Student: The target is a DUF4258 domain-containing protein from Actinomycetes, with this sequence: MKTIIHPRAFRHGLTEQQIRHAFATGVDTKRIRLRDADRFPPSWGIIGYDEGGRNIELVATPLANGDVLIFHARKLTKGFAREMREAKRL

The starting design is a 68-residue minibinder: NPPGEPPSAADRLRAMRTAMEILAFLLRYYAEEAERNGDSEAEVARKLRQAVQIAENAREFLLRNHGQ

Where does it sit?

Tutor: Two binder helices cover a hydrophobic patch on the target's strands, including Ile4, Leu63, Leu69 and Phe71. Around it lie the target's helical Arg8 and loops bearing His6, Arg35, Asp36, Arg39, Pro41, Ala64 and Asn65. All structures and binding effects here are computed estimates, untested by experiment. Each trial makes replacements in the best binder so far, the baseline.

Student: Would swapping the baseline for the Phe61→Ile variant improve our binder?

Tutor: No, it's predicted to be a lateral change, so Phe61 stays. On the binder's second helix, its ring rests against target Arg35, Val59 and His72. Isoleucine touches target Arg35 and Asp36, which suggests that an aromatic ring isn't essential here.

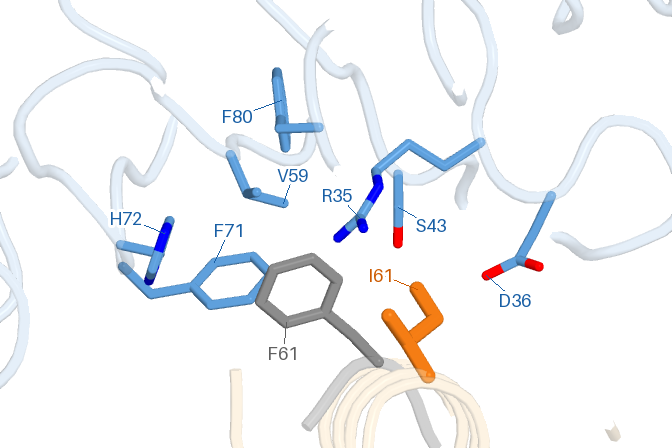
Binder Phe61→Ile, with the old side chain gray, the new one orange, and target residues including Arg35, Asp36, Val59 and His72 blue. These views use one predicted model apiece and draw its polar contacts as dashes; only those that persist from model to model count as bonds in the text.

Student: Does Phe25→His weaken or strengthen binding?

Tutor: It weakens predicted binding greatly. Phe25, on the binder's first helix, nestles among target Ile4, His6, Pro7 and Leu69. Histidine keeps only the His6 contact, so the smaller, more polar ring probably covers this greasy patch poorly.

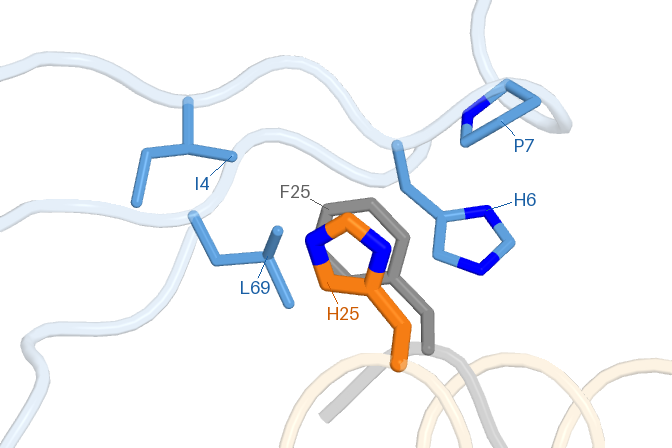
Binder Phe25→His beside target Ile4, His6, Pro7 and Leu69.

Student: Would you expect Ile54→Met + Glu60→Lys to help the binder engage?

Tutor: No, I'd expect it to hinder engagement severely. On the second helix, methionine keeps isoleucine's contacts with target Pro41 and Thr61 and reaches target Leu63, which binder Leu26 and Gln50 stop touching. Lysine turns a salt bridge with target Arg39 into a meeting of positive charges. Either replacement could be responsible.

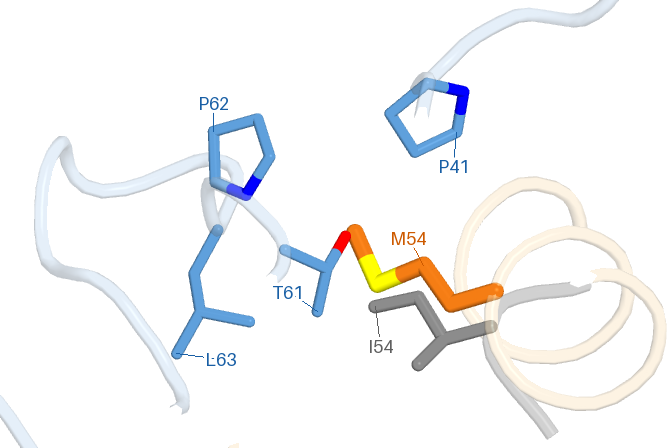
Binder Ile54→Met beside target Pro41, Thr61, Pro62 and Leu63.

Student: Would Thr18→Val improve on the baseline?

Tutor: No, it's a predicted setback. Thr18, on the binder's first helix, lies against target Arg8 and hydrogen-bonds to it. Valine is similar in shape and keeps the touch, so the missing hydroxyl is the likely cost.

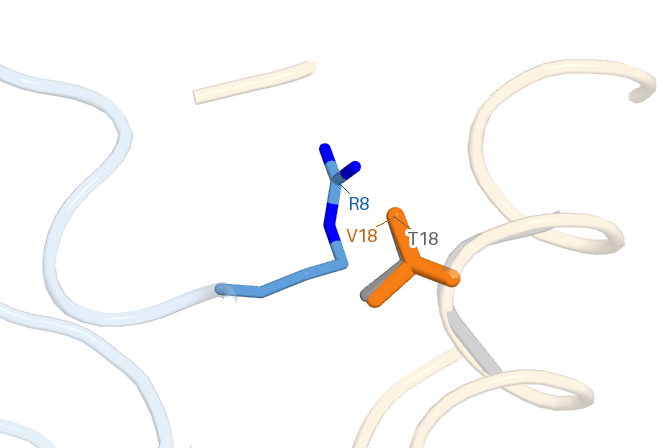
Binder Thr18→Val beside target Arg8.

Student: Does Met16→Arg strengthen binding or weaken it?

Tutor: It weakens binding in the model. Neither side chain at this first-helix position makes lasting contact with the target, so the contacts don't explain the result.

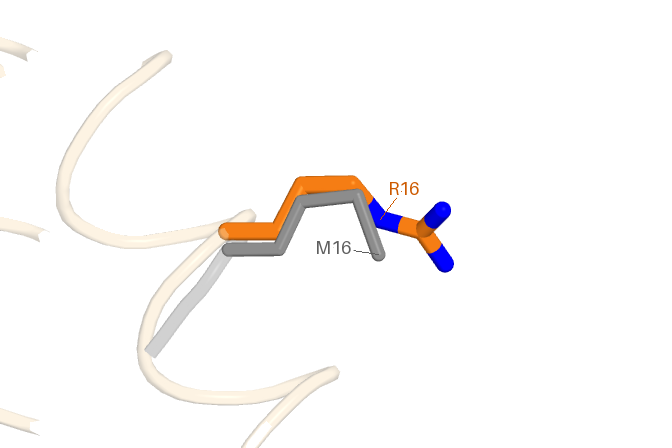
Binder Met16→Arg, with no target residue near enough to draw.

Student: Should Tyr30→Lys + Asn65→Trp help the binder engage?

Tutor: No, it's predicted to hinder engagement badly. In the baseline, first-helix Tyr30 hydrogen-bonds to the backbone of target Ala64, and the binder's own Asn65, on the second helix, grazes target Arg35. The variant can't be placed reliably on the target, so its contacts are unknown and neither replacement can be singled out.

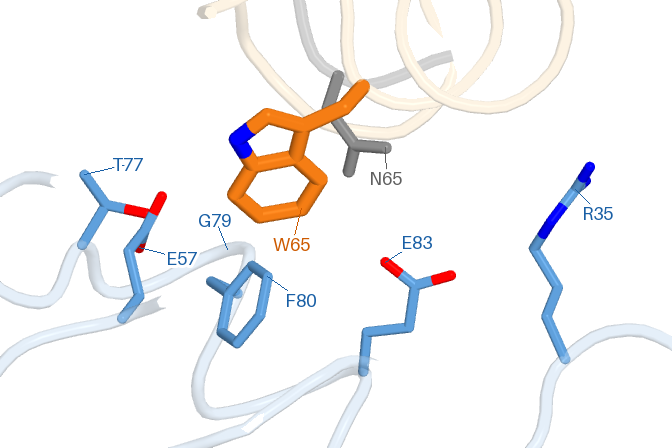
Binder Asn65→Trp with target residues including Arg35, Phe80 and Glu83.

Student: Would switching to Glu21→Arg + Phe61→Val give a better binder?

Tutor: No, the prediction is a step back. Binder Glu21, on the first helix, forms a salt bridge with target Arg8. Arginine keeps the backbone hydrogen bond to target His6 but puts a like charge beside Arg8. Valine retains only target Val59 among phenylalanine's partners. Repulsion and lost packing may both contribute, despite a new salt bridge from binder Arg64 to target Glu83.

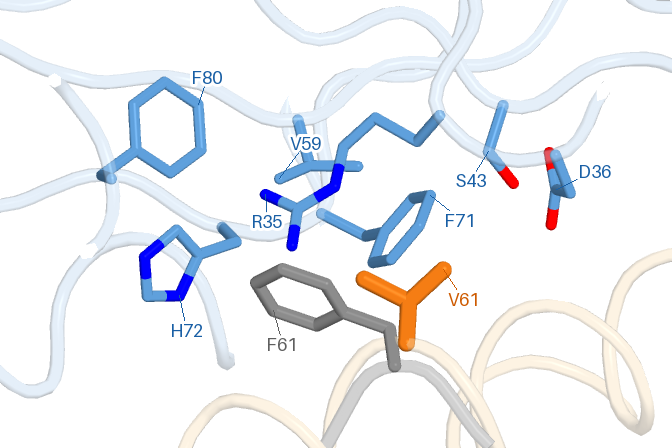
Binder Phe61→Val with target residues including Arg35, Val59 and His72.

Student: Does Glu33→Gln weaken or strengthen binding?

Tutor: Neither; predicted binding is about steady, and the baseline stays. Binder Glu33, on the first helix, rests on target Asn65 and hydrogen-bonds to it, whereas glutamine only brushes it. New contacts may compensate: binder Asn57 hydrogen-bonds to target Arg39, and binder Phe61 meets target Phe80.

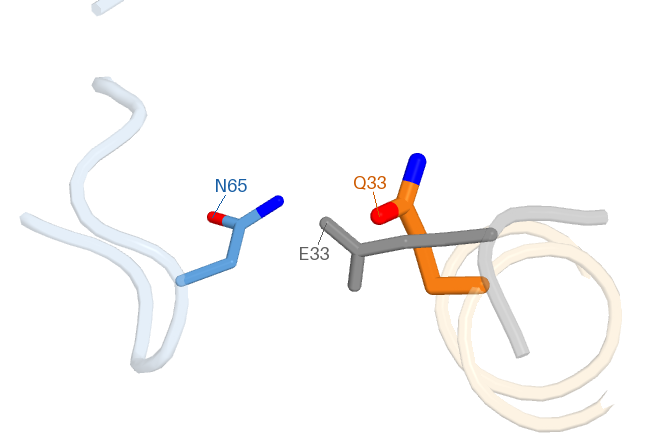
Binder Glu33→Gln beside target Asn65.

Student: Would you expect Ile54→Asp to help?

Tutor: No, I'd expect it to hinder engagement. Isoleucine's packing against target Pro41 and Thr61 gives way to glancing contact with Thr61, Pro62 and Leu63. Binder Gln50 also loses its contact with target Leu63 and its hydrogen bond to Ala64. A short, charged side chain seems ill suited to this largely nonpolar spot.

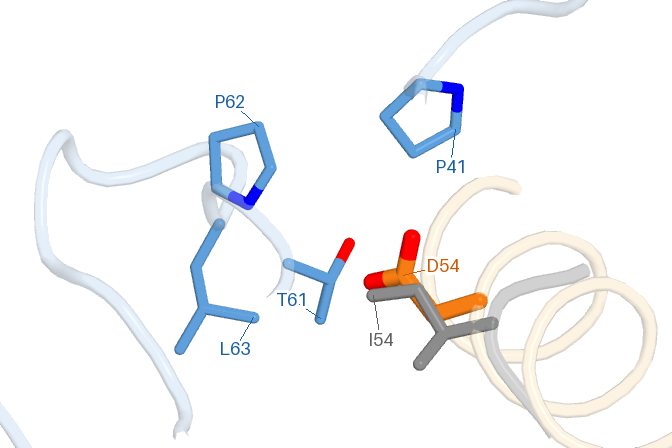
Binder Ile54→Asp beside target Pro41, Thr61, Pro62 and Leu63.

Student: Would trading the baseline for Ile22→Leu improve things?

Tutor: Yes, it's a predicted improvement, and it becomes the baseline. Both side chains reach from the first helix to target His6 and Phe71. Leucine branches farther from the backbone and generally suits helices better, which may help, but the unchanged contacts don't reveal the cause.

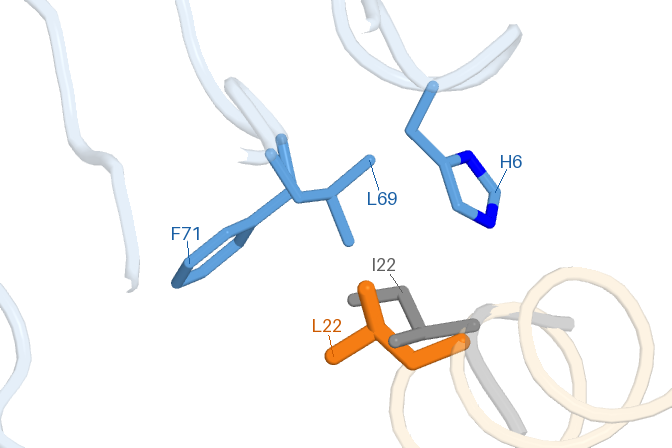
Binder Ile22→Leu beside target His6, Leu69 and Phe71.

Student: Is binding weaker or stronger with Tyr30→Leu?

Tutor: Weaker, by prediction. Leucine's side chain can't make tyrosine's hydrogen bond to the backbone of target Ala64, and it finds no stable contact instead. That loss may matter in this baseline.

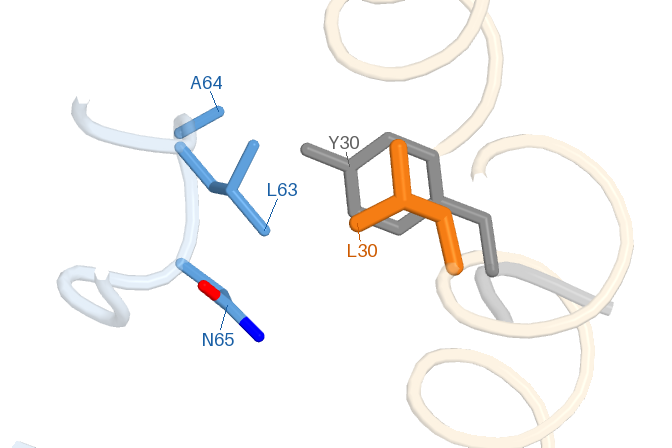
Binder Tyr30→Leu beside target Leu63, Ala64 and Asn65.

Student: Would you expect Tyr30→Asn + Gln50→Ser to help engagement?

Tutor: Yes, it's predicted to help, and both join Leu22 in the baseline. Asparagine also gives up the bond to target Ala64 and has no lasting target contact. Binder Gln50, on the second helix, lies against target Pro41, Leu63 and Ala64 and hydrogen-bonds to the backbone of Pro62 and Ala64; serine merely skims Pro41 and Ala64. These losses don't explain the gain, and neither replacement can take the credit alone.

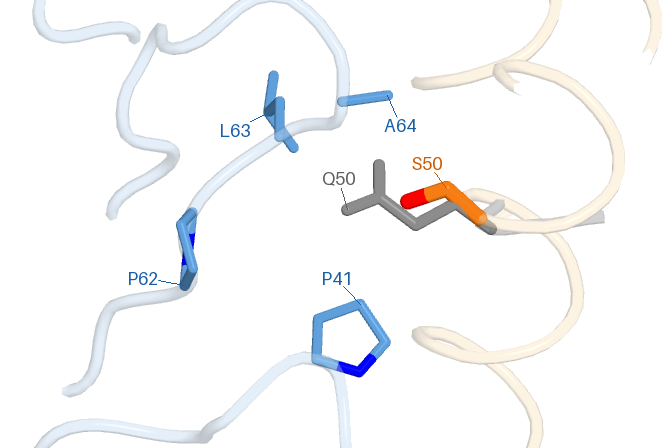
Binder Gln50→Ser beside target Pro41, Pro62, Leu63 and Ala64.

Student: Would Thr18→Val + Ile54→Val improve on this new baseline?

Tutor: No, it's a large predicted setback. Binder Val18 again lacks the hydrogen bond to target Arg8, while Val54 still meets target Pro41 and Thr61. Binder Glu21 loses its bonds to target His6 and Arg8, and binder Leu22 leaves target Phe71. Added second-helix contacts with target Arg39 and Phe40 apparently don't compensate. This trial alone can't divide the blame.

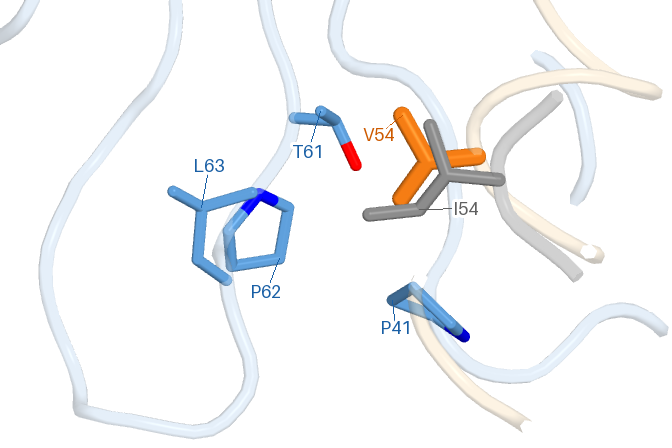
Binder Ile54→Val beside target Pro41, Thr61, Pro62 and Leu63.

Student: Does Leu22→Met + Ile54→Val weaken or strengthen binding?

Tutor: It sharply weakens modeled binding. Methionine still contacts target His6 and Phe71, and valine target Pro41 and Thr61. However, binder Glu21 loses the same bonds, and binder Phe25 parts from target Leu69. The pair may subtly shift how the helices sit.

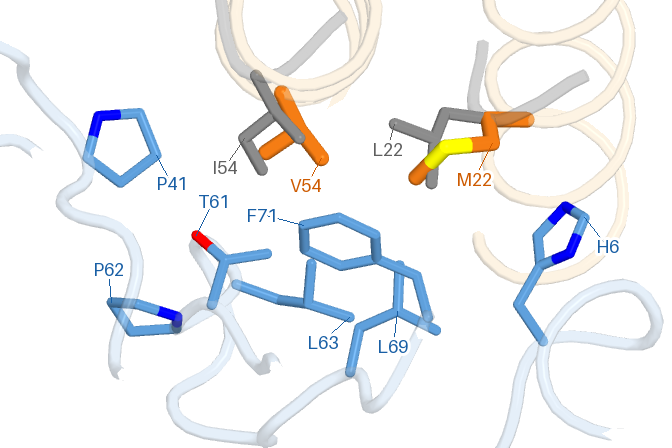
Binder Leu22→Met + Ile54→Val with target residues including His6, Pro41, Thr61 and Phe71.

Student: Should Tyr29→Arg help the binder engage?

Tutor: No, it's expected to hinder engagement. Binder Tyr29, on the first helix, lies across target Ile4 and Leu63 and hydrogen-bonds to target Asn65 and Asp67. Arginine keeps Ile4 and forms a salt bridge with Asp67, but loses Leu63 and Asn65 and approaches the target's positive Lys2. Amid other contact shifts, the salt bridge seems a poor trade for tyrosine's combined ring and hydroxyl.

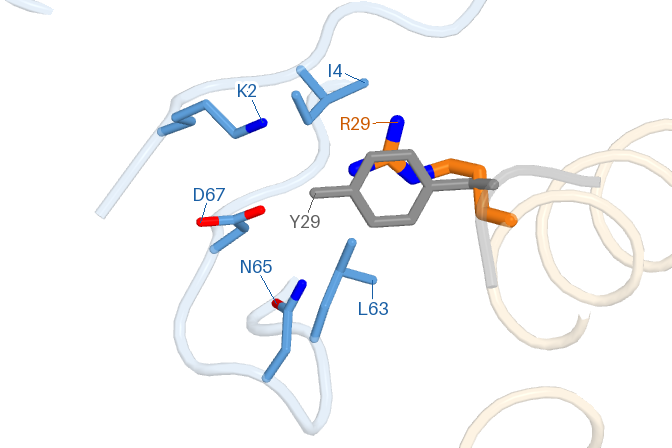
Binder Tyr29→Arg beside target Lys2, Ile4, Leu63, Asn65 and Asp67.

Student: Would Ile54→Val by itself improve on the baseline?

Tutor: No, it's a major predicted setback, so it could account for much of the harm in both pairs containing it. Valine touches target Pro41 and Thr61 just as isoleucine does. Being one carbon smaller, it may fill the space less snugly, though the contacts don't show that, or why aspartate costs less in an earlier baseline.

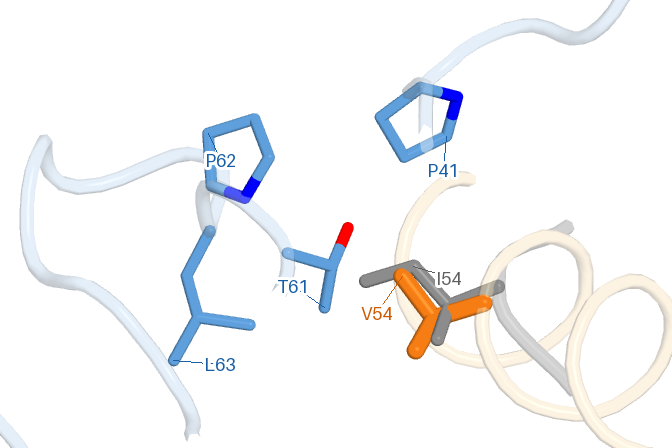
Binder Ile54→Val with target Pro41, Thr61, Pro62 and Leu63.

Student: Which design comes out best?

Tutor: The one carrying Ile22→Leu + Tyr30→Asn + Gln50→Ser. It is predicted to be far better than the start, with a confidently modeled interface: NPPGEPPSAADRLRAMRTAMELLAFLLRYNAEEAERNGDSEAEVARKLRSAVQIAENAREFLLRNHGQ

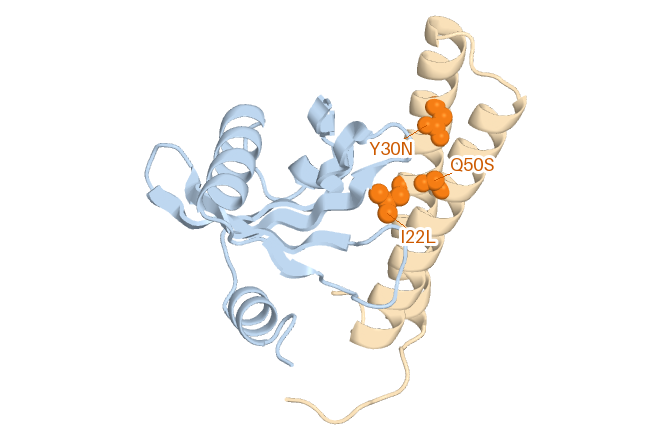
The final complex, with the target pale blue, the binder pale orange, and binder Leu22, Asn30 and Ser50 as orange spheres.

Student: So what does this target want from a binder?

Tutor: The predictions favor a closely fitted hydrophobic center: binder Leu22 against target His6 and Phe71, binder Phe25, Leu26 and Tyr29 over the target's Ile4, Leu63 and Leu69 patch, and binder Ile54 against target Pro41 and Thr61.

At the rim, they favor partners for the target's arginines: the hydroxyl of binder Thr18 and probably the negative charge of Glu21 for target Arg8, and probably binder Glu60 for target Arg39. Both acids are changed only in paired trials. Binder position 61 tolerates isoleucine and position 33 glutamine, while the smaller polar Asn30 and Ser50 are favored together.

They argue against histidine at binder position 25, valine or aspartate at 54, leucine at 30, arginine at 16, and new positive charges facing target Lys2, Arg8 or Arg39.